# Designing an antibody Fv against a bacterial sigma factor

A lone tryptophan marks this binding site, a patch of helices and loops where aromatic and aliphatic side chains mingle with acidic ones. The target is an RNA polymerase sigma factor from Bacillaceae, possibly just one domain of it, and the binder is an antibody Fv. All structures and effects here are computed, with each outcome resting on a modelled interface rather than a measurement.

Target sequence: MDNQSLDTIYRSYMIDIYRYLLSLCGDSYLAEDIVQETFLRAFLYIEDINNINNIKPWLFSVAYHTFVDVKRKAKFNVIKEDYFFGNIMQMDSPEKKVILKKQVQEIRQIINKMKEKQKHAILLVDFHQLSYQEAATVMSVNVPHLKVLLFRARKAVVKRQYERSKFDE

Starting design: VH: EVKLVESGGGLVKPGGSLKLSCTASGITISKYYMSWVRQIPEKRLEWVASIDFRNFAYYPDSVKGRFTISRDNVRNILYLQMSSLRSEDTALYYCARGTRLDYWGQGTLVTVSS VL: DIVMTQAAFSNPVTLGTSASISCRSTKSIEEFLGITLLYWYLQKPGQSPQLLIYQASKLASGVPDRFSSSGSGTDFTLRISRVEAEDVGVYYCAQLQDFKYTFGGGTKLEIK

Predicted structure:
Amino acid sequence: MDNQSLDTIYRSYMIDIYRYLLSLCGDSYLAEDIVQETFLRAFLYIEDINNINNIKPWLFSVAYHTFVDVKRKAKFNVIKEDYFFGNIMQMDSPEKKVILKKQVQEIRQIINKMKEKQKHAILLVDFHQLSYQEAATVMSVNVPHLKVLLFRARKAVVKRQYERSKFDE
Amino acid sequence: EVKLVESGGGLVKPGGSLKLSCTASGITISKYYMSWVRQIPEKRLEWVASIDFRNFAYYPDSVKGRFTISRDNVRNILYLQMSSLRSEDTALYYCARGTRLDYWGQGTLVTVSS
Amino acid sequence: DIVMTQAAFSNPVTLGTSASISCRSTKSIEEFLGITLLYWYLQKPGQSPQLLIYQASKLASGVPDRFSSSGSGTDFTLRISRVEAEDVGVYYCAQLQDFKYTFGGGTKLEIK
């Protein structure tokens, strides 16, 4: 696979990966650093893209494991490279960047009080459109366990919406 | 077919400079991770430089600050600029394609001697 | 830094029998999402190195299936079933970590 395919993968998935990581960590500067590290790891380990049946869930797995590593290490220092930082700025304007951050804030408001595994399941499946099998793979759980987590997460969302409608008229 | 041909080796005195070339056919090298690897005859292989598709370069400490990898996308040529050469830099220098180094040239010999 | 160690010579083998070549690292080679960036190369006399194995166990294009590789952590083995005369040469392992390669010293395969 040539370098054009790697660049195409980055351009196709960077925004989605950024939203996912920002939803997990809530810090845009940290999310940007993890995006860069995620794609550097992806480029290193993708040696034969033809052996990867579906690149999207694989990239989410890389992103998640990178996020977990960052959480575990207490310190995380990344010198932002122009390639990655410039492409994040290809959202083109301060206005578009503000809109993206607001979308993530709305996601976080919905899921913020859930247990971590429930939050992760609904984020992968409902906000990022991974299949049950794909999300189970990212989370390192089996599909029945994922379904239980997702059911509980969806129930909590419905309960919160119902409670809000009772007070808002 | 993929073919890589190194050139530019020769005899140089310690402290001197030399620029190696790797001419590629059958691929567009600007699209690949590319590396230089050297070998003292009948001895171990040693990685000396790589350049990725973003043109970011990687070096071991043994050559960092003395060697520069680059490429000319118009001519489809990979370069290794070597300076402050030492006798331990004497080796056969190969260029190789990709992170798995799946194609190698024939090598070009650099001899650093008084 | 990771050092890759190989014996300089294999035990001599009879044509048609199997051979094993060992590679050891000073630190465990990282596995990320089931992928280990470990490689095997063969350098035949008078030739450039050629890729045999990538990702610790996958055969490169055109490499016969009598070559295989196994191992994890610090200990890796290249196995050649039914050794042929054309298999003579020096076998190198290598690892890639943080865009930096480290090669083993090479193991020369000898035929009885």

Binder residues carry the label VH or VL, and unlabelled residues belong to the target. Numbering runs sequentially along each chain and follows no antibody scheme.

At the start, the first two VH loops meet the target's N-terminus, F43 and the loop around Y83. VL covers the helical surface from L40 to Y45 and from S61 to H65.

## Round 1: VH Y32S

In terms of predicted binding, VH Y32S is an improvement over the starting design. The tyrosine, in CDR-H1, lies against D2 and makes a backbone hydrogen bond to N3, whereas serine has no lasting contact.

New contacts appear elsewhere: VH F56 meets E81, VL Y54 meets D48, and VL Q55 hydrogen-bonds to E47. Removing the ring may let the Fv settle better against the rest of the site. The mutation is carried forward.

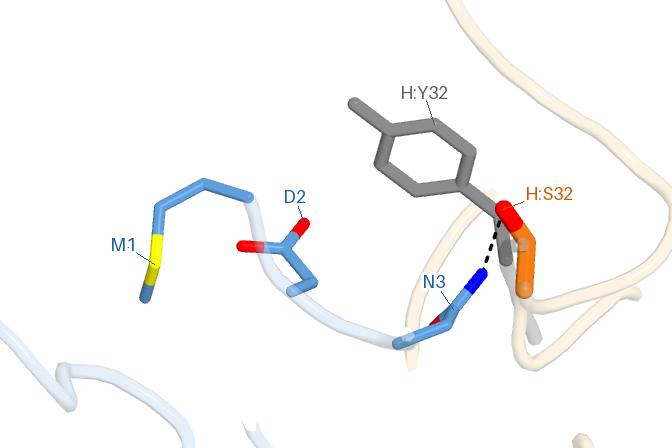
VH Y32S beside M1, D2 and N3, with the old side chain in gray, the new one in orange and target residues in blue. In every panel, a dashed line is a polar contact in that particular model; only those that persist from model to model count as bonds in the text.

## Round 2: VL L37S

After VL L37S, the binder is predicted to lose affinity relative to the running best. This CDR-L1 leucine rests against L44 and Y45, but serine only grazes Y45.

The Fv moves, and despite some new contacts, VH R54 loses its salt bridge to E81 and both it and VH F53 leave Y83. Serine is probably too short to support the interface here, and leucine stays.

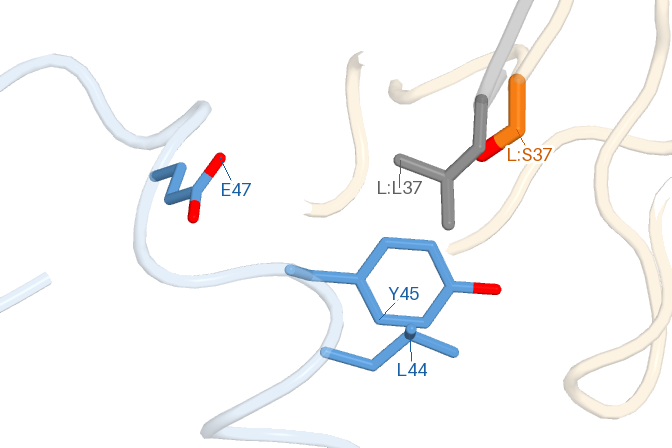
VL L37S with L44, Y45 and E47.

## Round 3: VH K31T + S32L + R54F + R100G

With VH K31T + S32L + R54F + R100G, the binder appears in the model to bind less tightly. VH T31 and VH L32 engage N3, where their predecessors have no steady contact. As the Fv repositions, VH F54 trades the arginine's contacts with E81, Y83 and F84 for Y10, F39, L40 and I88. VH G100 gives up a salt bridge to D48.

The VL hydrogen bonds to E47 and D48 also vanish. The new contacts may not repay these polar losses, though no single mutation can be blamed. The set is dropped.

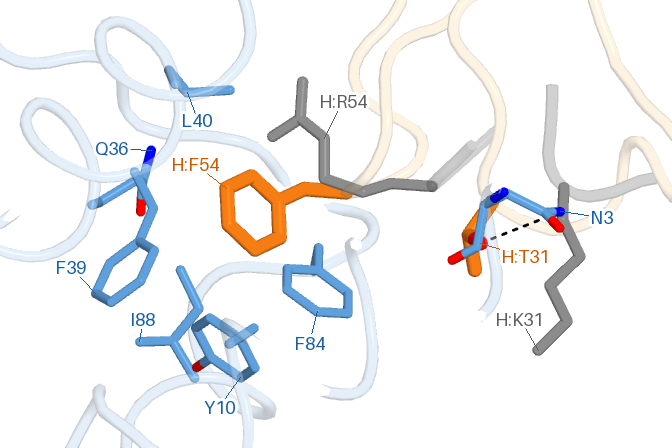
VH R54F and VH K31T with N3, Y10, Q36, F39, L40, F84 and I88.

## Round 4: VH D52S + VL F99Y

For predicted binding, VH D52S + VL F99Y is a step up from the running best. In CDR-L3, tyrosine keeps the phenylalanine's contacts with L40 and L44 and adds a hydrogen bond to E37. A ring tipped with a hydroxyl suits this border between nonpolar and acidic surface.

In CDR-H2, the aspartate has no steady partner, while serine lightly brushes L40 and F43. Removing a charge near these residues may help too. The Fv shifts, bringing VH Y33 onto F43 and L44 and taking VH R54 away from E81 and Y83. Both mutations are kept, and their contributions cannot be separated.

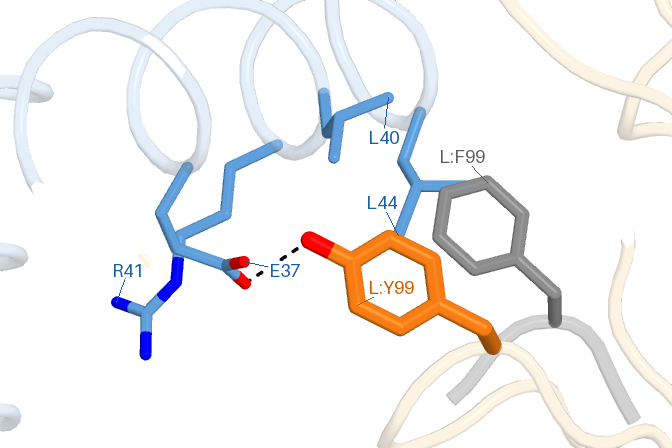
VL F99Y with E37, L40, R41 and L44.

## Round 5: VH Y33F

After VH Y33F, the model shows a large loss in affinity relative to the running best. The tyrosine lies against F43 and L44, whereas phenylalanine keeps only a glancing contact with L44. VL I35 gains a contact with I49.

The ring seems to sit less well in this setting, but no hydrogen bond from the hydroxyl is seen, and the contacts do not explain so large a drop. Tyrosine stays.

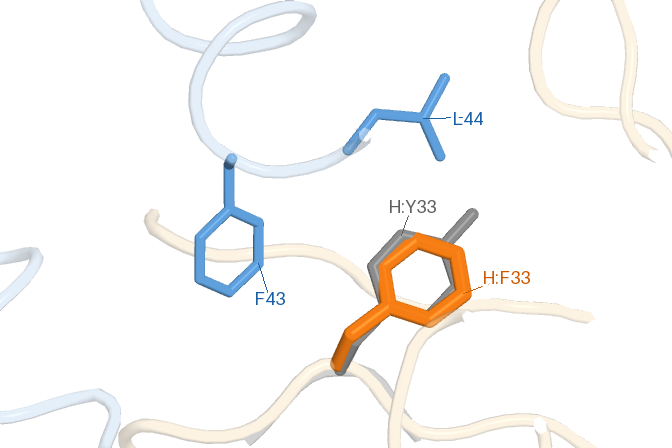
VH Y33F beside F43 and L44.

## Round 6: VH F53W + VL F32Y

With VH F53W + VL F32Y, the binder is expected to bind about as tightly as the running best. VH F53 now nestles among L6, D7, Y10, F39, F43 and I88. Tryptophan retains these neighbours, adds L40 and hydrogen-bonds to D7, so there is room for a larger ring.

VL Y32 keeps Y45 and H65 but loses the phenylalanine's contacts with R41 and V62. A gain and a loss may cancel, or both changes may be neutral. Neither is adopted.

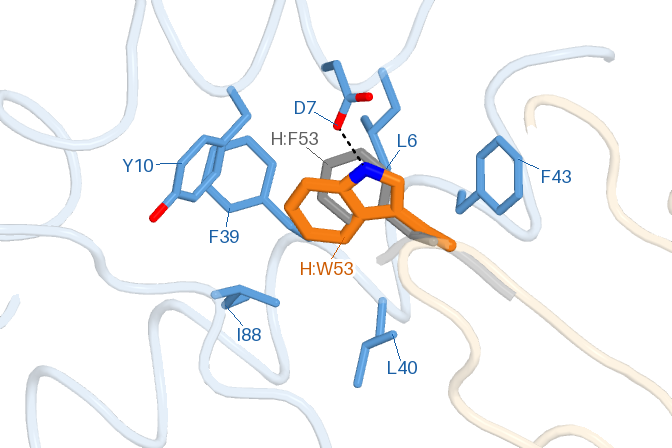
VH F53W among L6, D7, Y10, F39, L40, F43 and I88.

## Round 7: VH S32P + Y33S

In predicted binding, VH S32P + Y33S is neither a clear gain nor a clear loss. Proline skims N3, much as the serine skims N3 and F43. VH S33 gives up the tyrosine's contacts with F43 and L44.

Set beside round 5, this is surprising, since removing the whole ring costs little. Proline might compensate by stiffening the loop, but the contacts offer no explanation. The running best is unchanged.

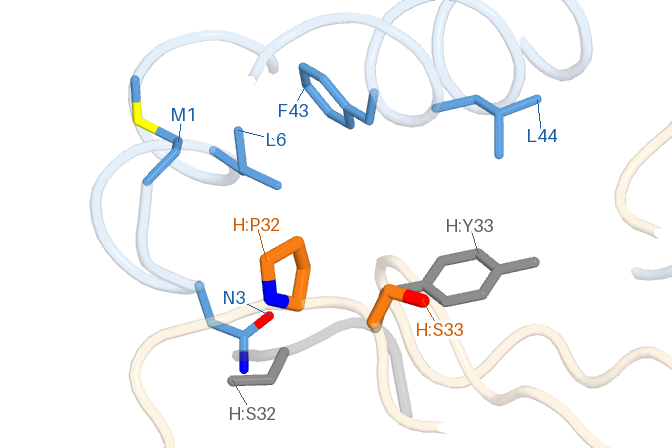
VH Y33S and VH S32P with M1, N3, L6, F43 and L44.

## Round 8: VH R54F + VL Y99P

After VH R54F + VL Y99P, computed affinity falls below that of the running best. VH R54 now forms a salt bridge with D7 and leans on Y10 and I88. Phenylalanine keeps the nonpolar contacts and adds F43, but cannot pair with D7.

VL P99 loses E37 and L40 and only just reaches L44. Each mutation removes a bond to an acidic residue, so either could contribute to the decline. Both are discarded.

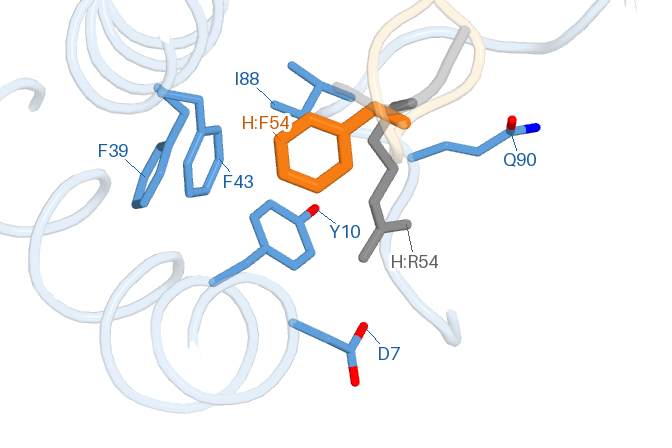
VH R54F with D7, Y10, F39, F43, I88 and Q90.

## Round 9: VL Y99S

With VL Y99S, the binder appears in the model to bind far less tightly. The tyrosine's contacts with E37, L40 and L44 all disappear, including its hydrogen bond.

This mutation isolates the position. Serine has a hydroxyl too, but presumably lacks the reach to deliver it to E37 and the surface to cover the leucines. Tyrosine is retained.

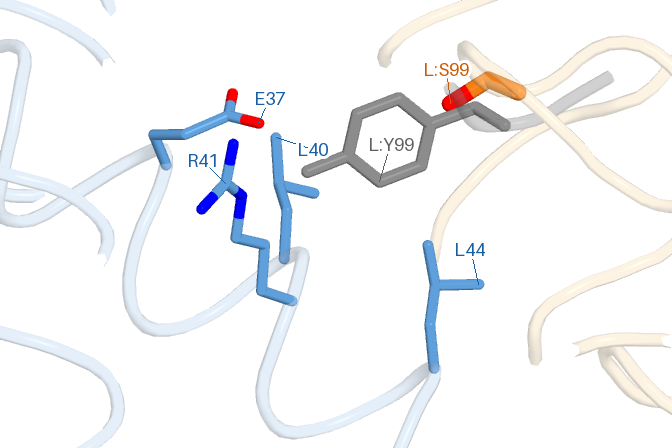
VL Y99S with E37, L40, R41 and L44.

## Round 10: VH Y33F + Y58F + T99S + VL L37D

In terms of predicted binding, VH Y33F + Y58F + T99S + VL L37D improves on the running best. VH F33 this time holds both F43 and L44. VH F58 meets Y83, where tyrosine only brushes L40. VH S99, in CDR-H3, stays against L44 and exchanges the threonine's hydrogen bond to E47 for one to the L44 backbone. VL D37 keeps the leucine's contact with Y45 and adds a hydrogen bond to it.

Elsewhere, VH F56 gains F85, VL Q55 bonds to D48, and VL Y99 bonds to the R41 backbone. All four mutations go forward with shared credit. VH Y33F is strongly unfavorable alone in round 5, so its effect seems to depend on its companions.

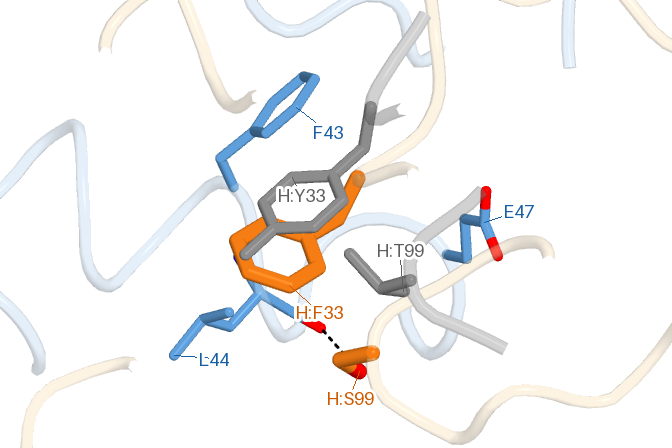
VH T99S and VH Y33F with F43, L44 and E47.

## Round 11: VH F33V + S52D + A57V + F58Y

After VH F33V + S52D + A57V + F58Y, predicted affinity drops far below the running best. The model cannot place the Fv reliably, so the new contacts are unknown.

In the running best, VH F33 and VH S52 meet F43, while VH F58 and, faintly, VH A57 meet Y83. Disturbing both patches together may be too much, but that is conjecture. The set is dropped.

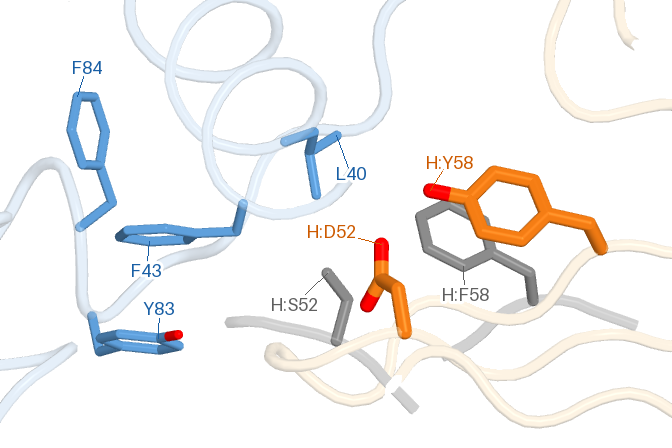
VH F58Y and VH S52D with L40, F43, Y83 and F84.

## Round 12: VH F56I

With VH F56I, the binder is predicted to bind about as tightly as before. The phenylalanine spans Q36, L40, F84, F85, G86 and I88, whereas isoleucine touches L40 and Y83. VL D98 gains a salt bridge to K75.

That bridge may offset the lost packing, or a smaller hydrophobic group may suffice here. A long list of contacts need not make a residue essential. Phenylalanine remains.

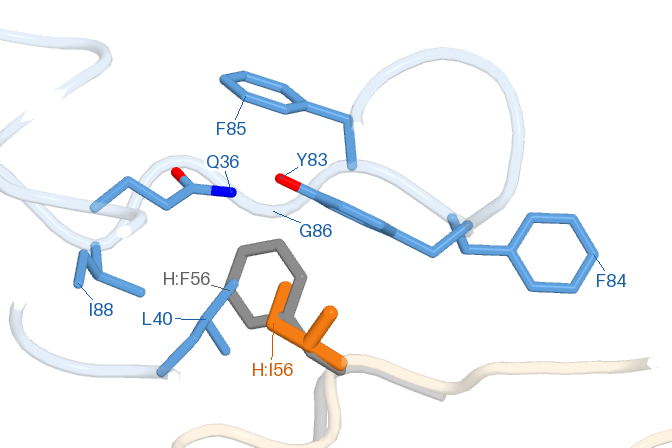
VH F56I with Q36, L40, Y83, F84, F85, G86 and I88.

## Round 13: VH S52E + Y59L

For predicted binding, VH S52E + Y59L is a step backward from the running best. Glutamate lies against L40 in place of the serine's F43, while neither residue at VH position 59 engages the target.

VH F33 loses F43, and VH F53 loses Y10 and F39. A carboxylate in this nonpolar region plausibly unsettles the neighbouring rings, although an indirect effect of VH Y59L is possible. Neither is kept.

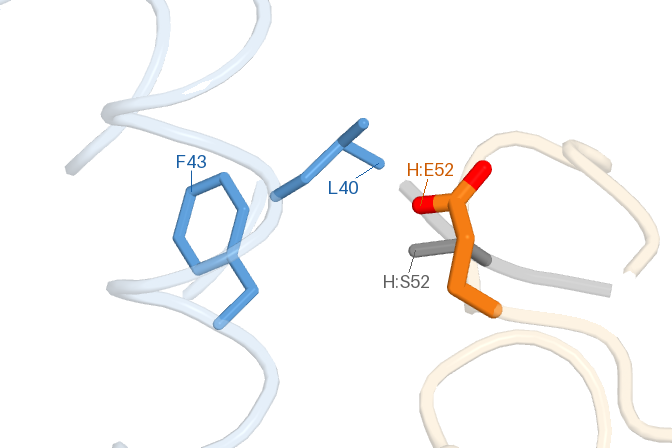
VH S52E beside L40 and F43.

## Round 14: VH S52I

After VH S52I, the binder shows roughly the same predicted affinity as the running best. Isoleucine keeps F43 and adds L44, but VH F33 loses F43, VH F53 loses F39, and VH R54 comes close to the similarly charged R11.

The added packing seems to come at its neighbours' expense. Still, the position tolerates a larger uncharged side chain. Serine stays.

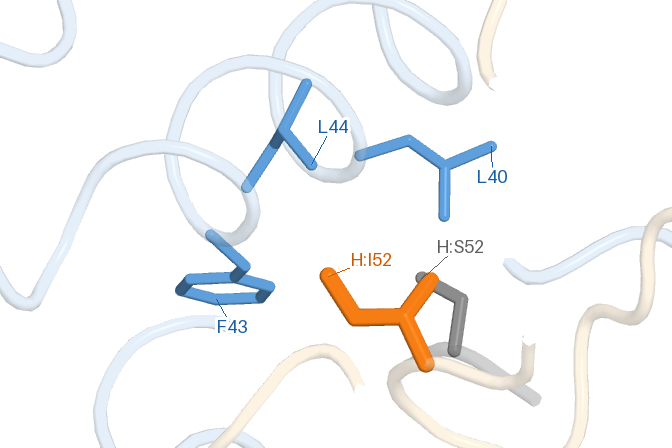
VH S52I with L40, F43 and L44.

## Round 15: VH S52L + A57I + F58Y + VL D37F

With VH S52L + A57I + F58Y + VL D37F, the binder is modelled as binding far less tightly. VH L52 still meets F43. VH I57 and VH Y58 leave Y83 for faint contacts, the first with D82 and F85 and the second with L40 and D82. VL F37 touches Y45 but cannot replace the aspartate's hydrogen bond.

VH R97 also loses its salt bridge to E47. The decline may reflect losses in several places at once, and the set is discarded.

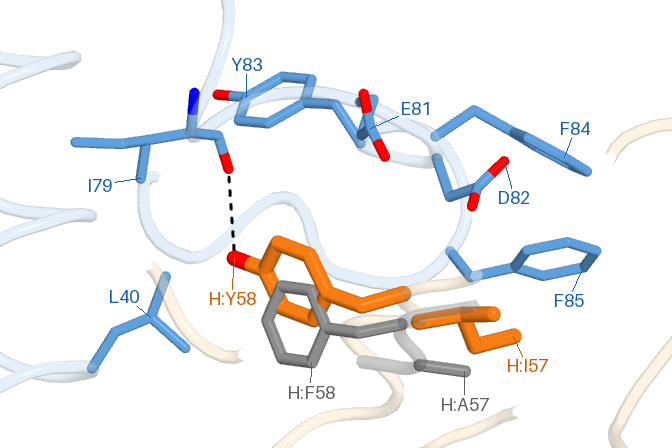
VH F58Y and VH A57I with L40, I79, E81, D82, Y83, F84 and F85.

## Round 16: VH R54K + A57I

In predicted binding, VH R54K + A57I falls short of the running best. Lysine preserves the D7 salt bridge and the Y10 contact but lacks the arginine's hydrogen bond to Q90. VH I57 meets F84, where alanine skims Y83.

VH F33 loses F43, and VH F53 loses Y10 and F39. Either the changed cation or the added bulk could be responsible, and neither is adopted.

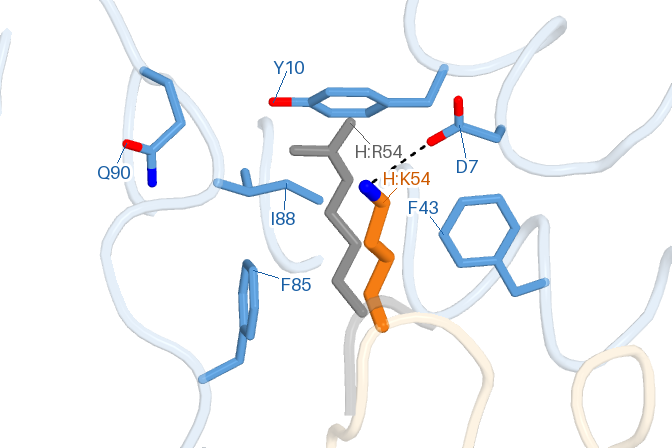
VH R54K with D7, Y10, F43, F85, I88 and Q90.

## The best design

The best design comes from round 10 and carries VH Y32S + Y33F + D52S + Y58F + T99S and VL L37D + F99Y. It is predicted to bind far better than the start, and its interface is modelled with confidence.

Final design: VH: EVKLVESGGGLVKPGGSLKLSCTASGITISKSFMSWVRQIPEKRLEWVASISFRNFAFYPDSVKGRFTISRDNVRNILYLQMSSLRSEDTALYYCARGSRLDYWGQGTLVTVSS VL: DIVMTQAAFSNPVTLGTSASISCRSTKSIEEFLGITDLYWYLQKPGQSPQLLIYQASKLASGVPDRFSSSGSGTDFTLRISRVEAEDVGVYYCAQLQDYKYTFGGGTKLEIK

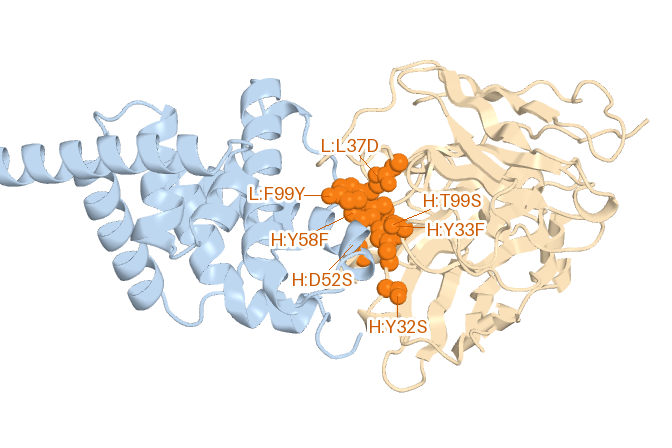
The whole final complex, with the target in pale blue, the binder in pale orange and side chains that differ from the start as orange spheres.

## What this target wants

The predictions favor hydrophobic cover over L40, F43, L44 and Y45, with polar partners around the edge. The clearest case is tyrosine at VL position 99, which covers the leucines and reaches E37. VH F53 fills the patch around Y10, F39 and F43, while VH F33 lies across F43 and L44, though its value depends on context. VH position 56 accepts phenylalanine or isoleucine. VL F32 and VL L33 cover the helix bearing V62 and H65.

At the edge, the favored design pairs VH R54 with D7, VH R97 with E47, and VH R100 with D48. Serines at VH positions 32 and 99 hydrogen-bond to E47 and the L44 backbone, and VL D37 bonds to Y45. VH position 52 does well uncharged.

The predictions argue against serine at VL positions 37 and 99. More tentatively, because these changes occur only in combinations, they also disfavor an acid at VH position 52, replacing VH R54, enlarging VH A57, and returning VH F58 to tyrosine.